# Mutating a helical minibinder against a Pseudomonas recombinase

A phenylalanine sat near the middle of the site, on a target helix that also displayed two leucines and a pair of isoleucines. Beside this nonpolar strip ran a more polar edge, with a cysteine and a serine. The target was a recombinase family protein from Pseudomonas, possibly a single domain of it.

Target sequence: MRTLAYVSTNSLSTEIQRCEIAQLHNVEHWFADEALSESVSVLEQPGFMDALKFARRGDTLIVHSIQSLGKCSLELFDALKALRAKGANVISVQEGFDLSSPQAKAFLKTAGGLAQLKRIISGGQNSTAKRANH

Starting binder, 86 residues: STLEATEERLEEVLEFYRQVAAEAVISEREREEFRREIEALRRAVERLHEEYRRTGDRRLFERAYDLLERMLQVVLELITVARRNQ

Predicted starting complex, target first:
Amino acid sequence: MRTLAYVSTNSLSTEIQRCEIAQLHNVEHWFADEALSESVSVLEQPGFMDALKFARRGDTLIVHSIQSLGKCSLELFDALKALRAKGANVISVQEGFDLSSPQAKAFLKTAGGLAQLKRIISGGQNSTAKRANH
Amino acid sequence: STLEATEERLEEVLEFYRQVAAEAVISEREREEFRREIEALRRAVERLHEEYRRTGDRRLFERAYDLLERMLQVVLELITVARRNQ
């Protein structure tokens, strides 16, 4: 089992995030991205994609906050699904989440619902736009 | 319907908030601050639902969605504050 970490600039500098993660976990490999745009998914960020490609079954990815994986529920849910497909666990320092914990499971259920709602809203708009162009 | 979906998501976020708030170890000032934030967002979502019923304007669903995301972020902040108190 390997311990990985991912940090990205947000309200806290990546140096602070690294320090706080390192106080709690013995991280073997670090991955980082600088200032994420509001419009860019973490799945399009080179640091996260390197972490995802490196991850194997049984690895744990430490993040400072669960929001490091996405700005909205859809992005977050998609990133978490990609990590789960690798067999990796995720731990967040700020929330104290371990993805198997009851509170993290409740969070994921709620976030998953919002992700689905966004797809419904976006799908309806796309479908309507295609028909209206006739 | 999409309105029913947004109404269901609002109740789910509120239930998650209530569960977290019931177990959180936070000061009375912090508890009241989170309560006020959640209540203001809930009322804003409900006003958008009422406006949709009057206008049929589907663009209001994007605004309601954004408010629901903000509510979830407030619950995450509550979790973070409660963890620091432990």

All structures and binding outcomes here were computed, not measured. The binder met the target with helices 1 and 3. Every mutation was made in the binder, and each variant was compared with the reference, the best design up to that point.

## T6→V/Q73→A

T6, in helix 1, rested on target L117, while Q73, in helix 3, only grazed target Q67 and K71. The variant matched the starting design in silico and was not kept. Valine, similar in shape to threonine, preserved the L117 contact, and Q73 apparently had little to lose.

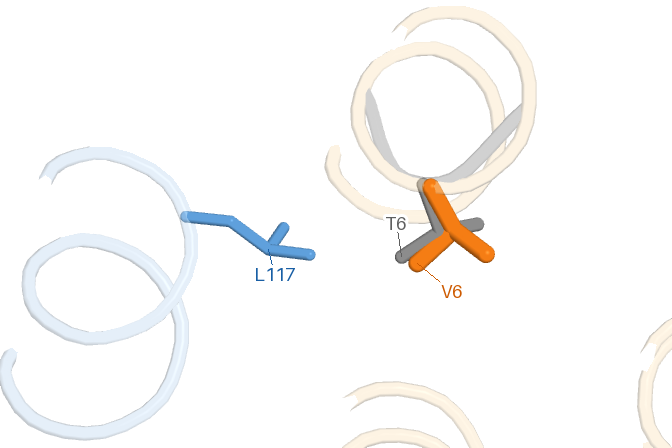
T6→V beside target L117, with the old side chain in gray, the new one in orange and target residues in blue. These views use one predicted model apiece and draw its polar contacts as dashes; the description keeps to bonds found in a majority of the models.

## F16→Y/L72→F

F16 lay against target A106 and F107, and L72 against target F107, T110, A111 and L114. This pair outperformed the start in silico and became the reference. Y16 added target T110, and F72 kept the leucine's partners. Elsewhere, binder E12 formed a salt bridge with target K109, and binder Q73 a hydrogen bond to target Q67. Fuller coverage of the target helix may have helped, but neither mutation was tested alone.

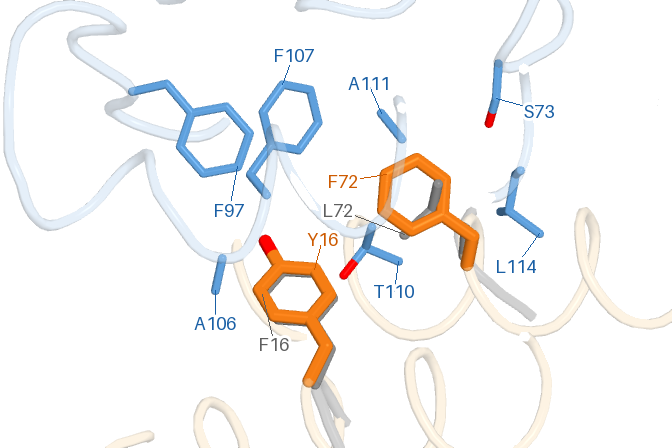
L72→F and F16→Y near target A106, F107, T110, A111 and L114.

## T2→W/E69→L

T2 brushed target I120 and I121. E69 touched target C72 and hydrogen-bonded to both the backbone and side chain of target S73. In silico, the variant underperformed by a wide margin. W2 spread over target I120, I121, G124 and Q125, but L69 made only glancing contacts. Leucine cannot accept hydrogen bonds, and losing those to S73 probably outweighed any added packing.

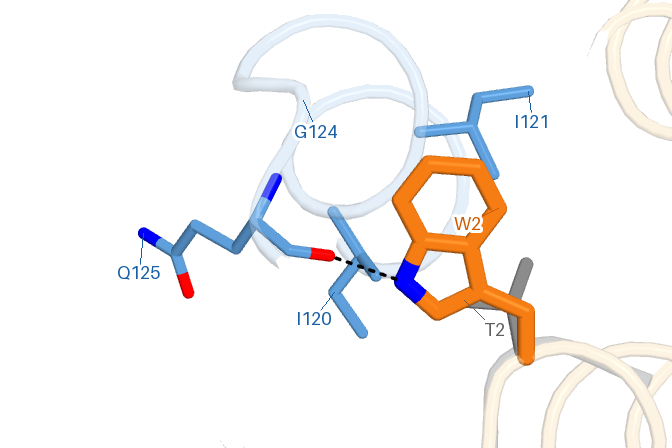
T2→W beside target I120, I121, G124 and Q125.

## R63→E/L78→I

Neither R63 nor L78, both in helix 3, had a lasting contact with the target. The result was level with the reference in silico. The replacements also stayed clear of the target, which likely explained why even a charge reversal went unnoticed.

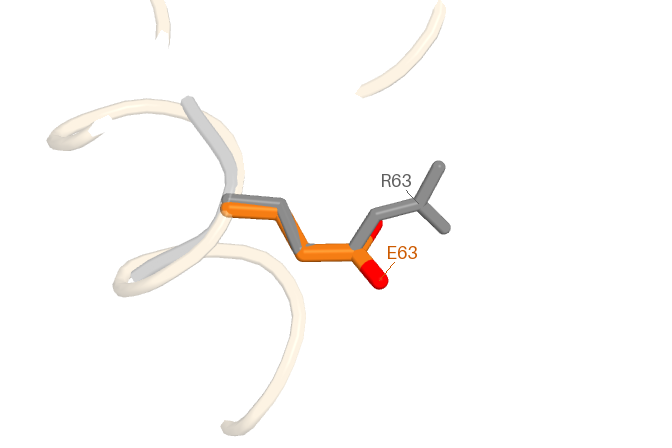
R63→E, with no target residue near enough to be drawn.

## A5→K/R9→L

A5 skimmed target L117 and I120, while R9 lay along target G113, L114 and L117. The variant performed on a par with the reference in silico. K5 reached I120, and L9 retained all three of the arginine's partners. This suggested that position 9 worked through its hydrocarbon portion and did not need a charge.

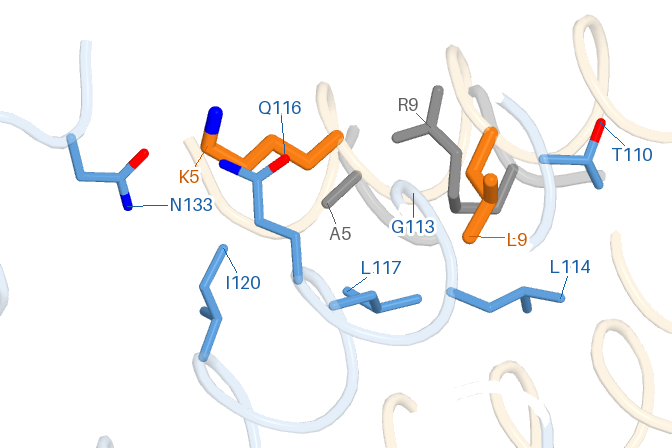
R9→L and A5→K near target G113, L114, L117 and I120.

## L68→F/E69→M

L68 sat at the fringe of target L114 and L117, and E69 held target S73. The pair underperformed the reference in silico. F68 settled onto both leucines, M69 touched target C72, S73 and L114, and binder Y65 picked up a hydrogen bond to S73. These gains apparently did not make up for the glutamate's hydrogen bonds, though F68 could also have carried a cost.

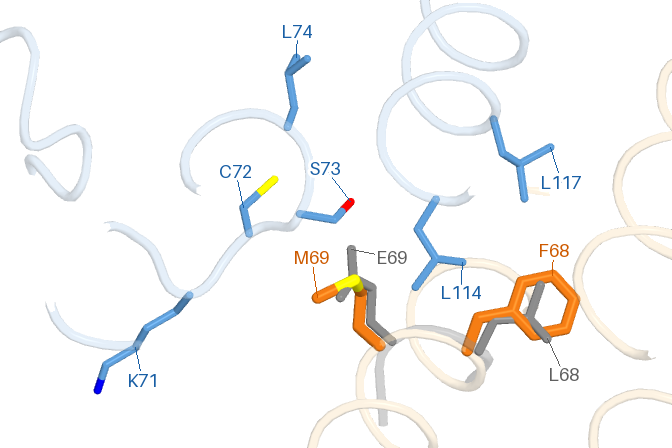
E69→M and L68→F near target C72, S73, L114 and L117.

## Y16→I/R83→N

Y16 covered target A106, F107 and T110. R83, near the end of helix 3, hydrogen-bonded to the backbone of target V93 and Q94 and leaned on target E95 and G96. In silico, little changed. N83 kept both backbone bonds, as an amide donor can. I16 held only A106 and the salt bridge to target K109 disappeared, so neither the ring nor the bridge seemed essential.

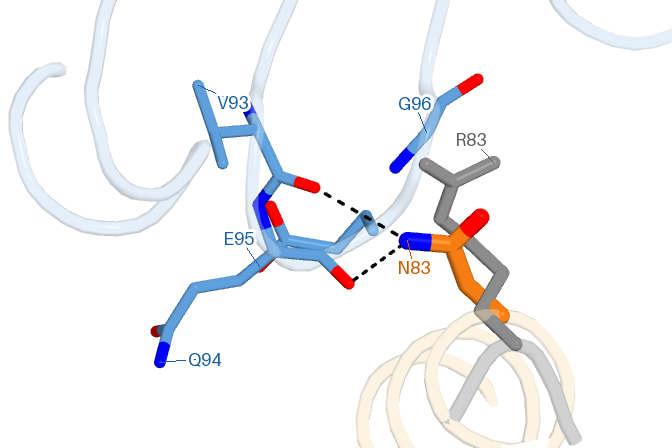
R83→N beside target V93, Q94, E95 and G96.

## T6→V/R9→N

T6 and R9 shared target L117, with R9 also covering target G113 and L114. This variant underperformed severely in silico, and no reliable binding arrangement emerged. Since V6 had been tolerated earlier, N9 was the likelier cause. Asparagine is short, polar and unfavorable in helices, and offers little of the nonpolar surface that arginine and leucine supplied.

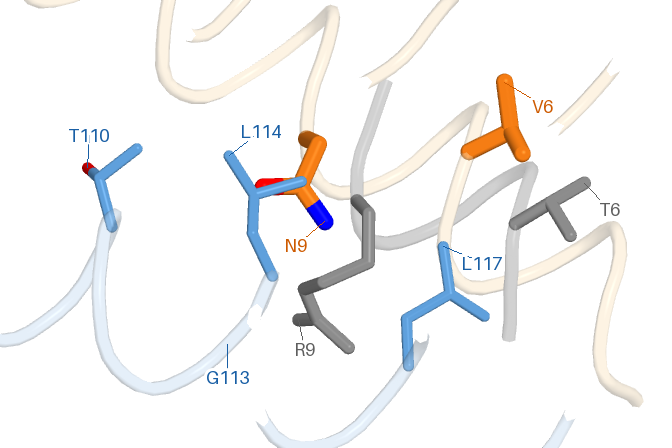
R9→N and T6→V, laid onto the reference pose, near target T110, G113, L114 and L117.

## E12→R/L76→Q

E12 paired with target K109, while binder L76 nestled against target F97 and F107. The reference far outperformed this variant in silico, and the model could not place the mutant with confidence. R12 would have faced a like charge, and Q76 would have put a polar amide against two aromatic rings. Either could have contributed, although simply losing the salt bridge had been tolerated.

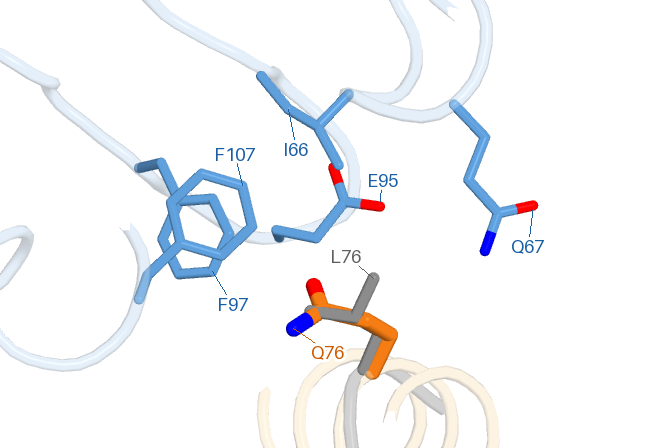
L76→Q, laid onto the reference pose, near target I66, Q67, F97 and F107.

## E69→Y/F72→M

E69 was bonded to target S73, and F72 contacted target F107, T110, A111 and L114. Together the mutations underperformed in silico. M72 kept all four partners. Y69 lay on target K71, C72 and S73 without hydrogen bonds, and new bonds from binder Y65 to S73 did not rescue the design. The missing carboxylate again seemed the best explanation.

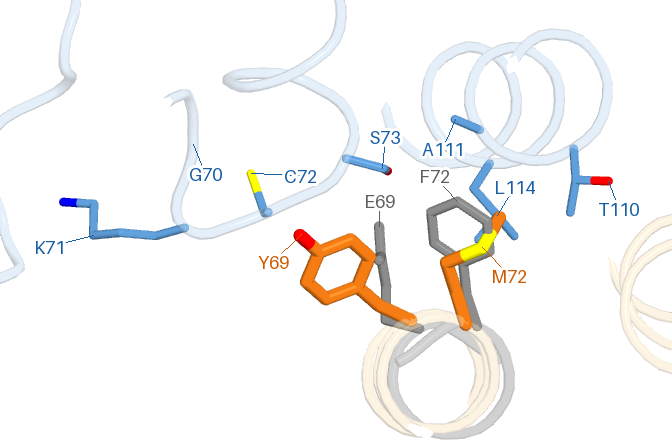
F72→M and E69→Y near target K71, C72, S73, T110, A111 and L114.

## F72→L/R83→K

F72 sat on the target helix around A111, and R83 bound the backbone of target V93 and Q94. The variant neither outperformed nor underperformed in silico. L72 touched only target A111 and L114, and K83 stayed on target E95 and G96 without the backbone bonds. Both positions seemed able to spare some contacts.

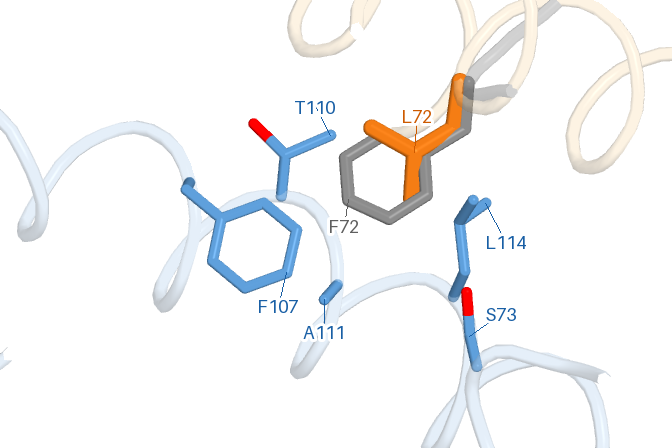
F72→L near target F107, T110, A111 and L114.

## F72→V/R83→T

The same two residues, one over target F107 through L114 and the other along target V93 through G96, were shortened further. Again the variant tied with the reference in silico. V72 retained only F107, while T83 hydrogen-bonded to the backbone of target E95. Bulk evidently mattered little at either position.

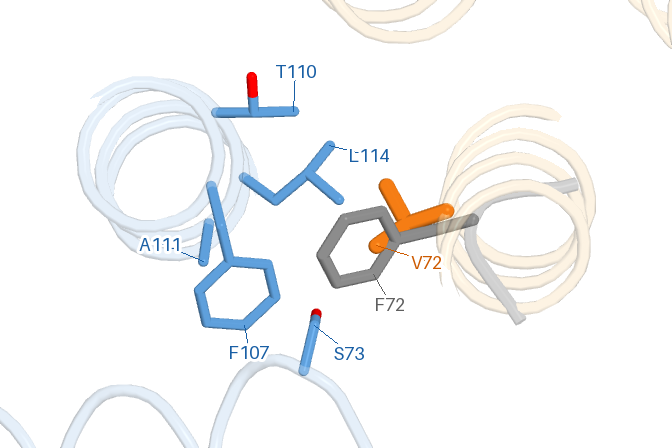
F72→V near target F107, T110, A111 and L114.

## Y65→W/E69→V

Y65 spanned target L114, L117, K118 and I121, one helical turn from E69 and its bonds to target S73. The variant heavily underperformed in silico. W65 kept most of that packing and hydrogen-bonded to the L114 backbone, whereas V69 left S73 and merely grazed L114. This fitted the other losses at position 69, although a penalty from tryptophan could not be excluded.

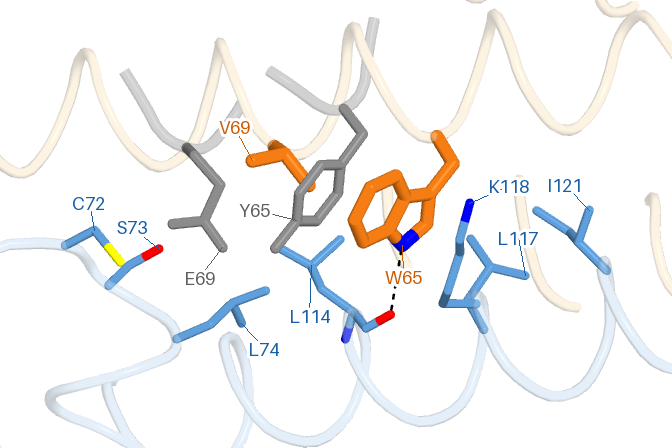
Y65→W and E69→V near target S73, L114, L117, K118 and I121.

## Y16→P/F61→Y

Y16 rested on target A106, F107 and T110, and F61 on target I121. In silico, this pair underperformed sharply. Y61 stayed on I121, but the binder shifted: P16 met target A106 and K109, and binder R9 left target G113 and L114. Proline lacks the backbone NH that a helix needs, so it probably distorted helix 1.

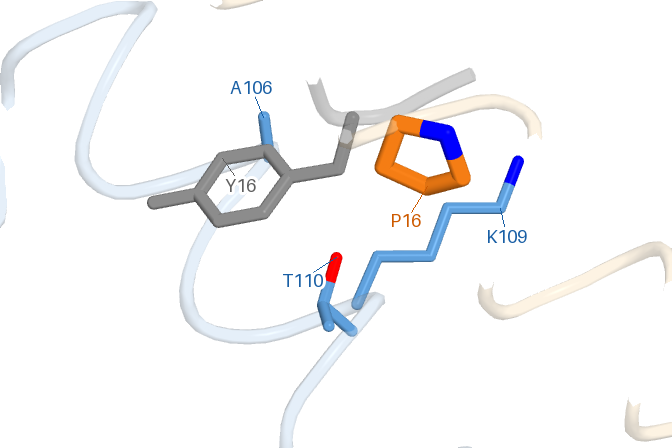
Y16→P near target A106, K109 and T110, with the old binder laid onto the new pose.

## Y16→L/I79→W

Y16 faced target A106, F107 and T110, while I79 touched target E95 and F97. The variant held even with the reference in silico. L16 kept the tyrosine's partners, and W79 extended to target Q103 and F107. Binder L76 lost target F97 and the K109 salt bridge broke, so gains and losses may have cancelled.

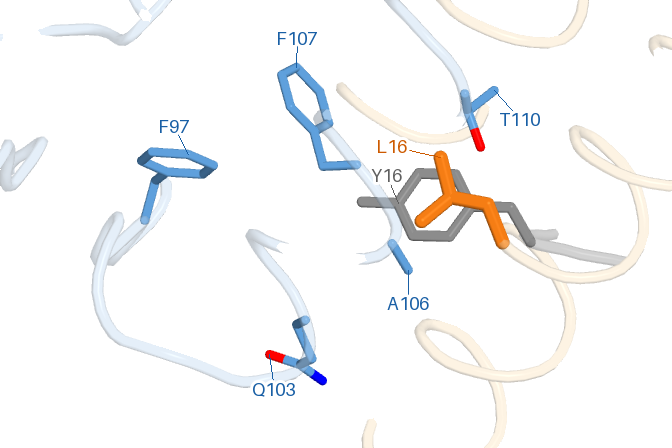
Y16→L near target A106, F107 and T110.

## L68→E/F72→L

L68 lightly touched target L114 and L117, and F72 covered target F107, T110, A111 and L114. The variant outperformed the reference in silico and replaced it. E68 remained peripheral, and L72 kept all those partners except T110. Binder E69 gained target L114, and binder L76 regained target Q67. F72→L had made no difference alongside R83→K, hinting that glutamate suited the marginal position 68, but the contacts did not clearly explain the improvement.

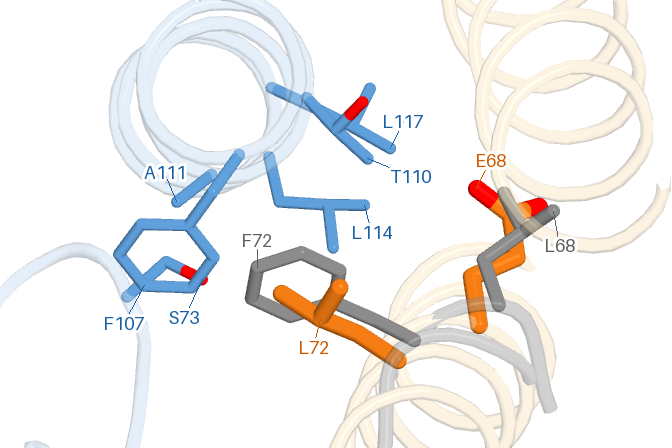
F72→L and L68→E near target F107, A111, L114 and L117.

## The best design

The L68→E/F72→L variant was the best overall, outperforming the start in silico with a confidently predicted interface. Position 72 had returned to leucine, leaving F16→Y and L68→E as the net changes.

Final binder: STLEATEERLEEVLEYYRQVAAEAVISEREREEFRREIEALRRAVERLHEEYRRTGDRRLFERAYDLEERMLQVVLELITVARRNQ

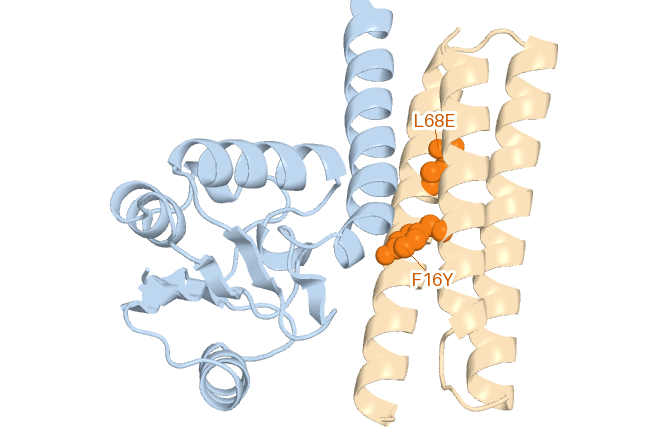
The final complex, with the target in pale blue, the binder in pale orange and side chains that differ from the start as orange spheres.

## What the predictions favored

The predictions most consistently favored glutamate at binder position 69, hydrogen-bonded to target S73. Every variant replacing it underperformed, even with extra packing, though each carried a second mutation.

Along the target's nonpolar strip, they favored a side chain with ample hydrocarbon, arginine or leucine, at binder position 9, and helix-compatible hydrophobic residues at 16 and 72, where size was flexible. The best design also kept binder Y65 over target L114 through I121 and binder L76 against target F97 and F107. At the margins, it had glutamate at binder positions 12 and 68, and several polar residues served at 83.

The changes to avoid, as inferred from paired mutations, were a hydrophobic or aromatic residue at binder position 69, asparagine at 9, proline at 16, and arginine at 12 combined with glutamine at 76.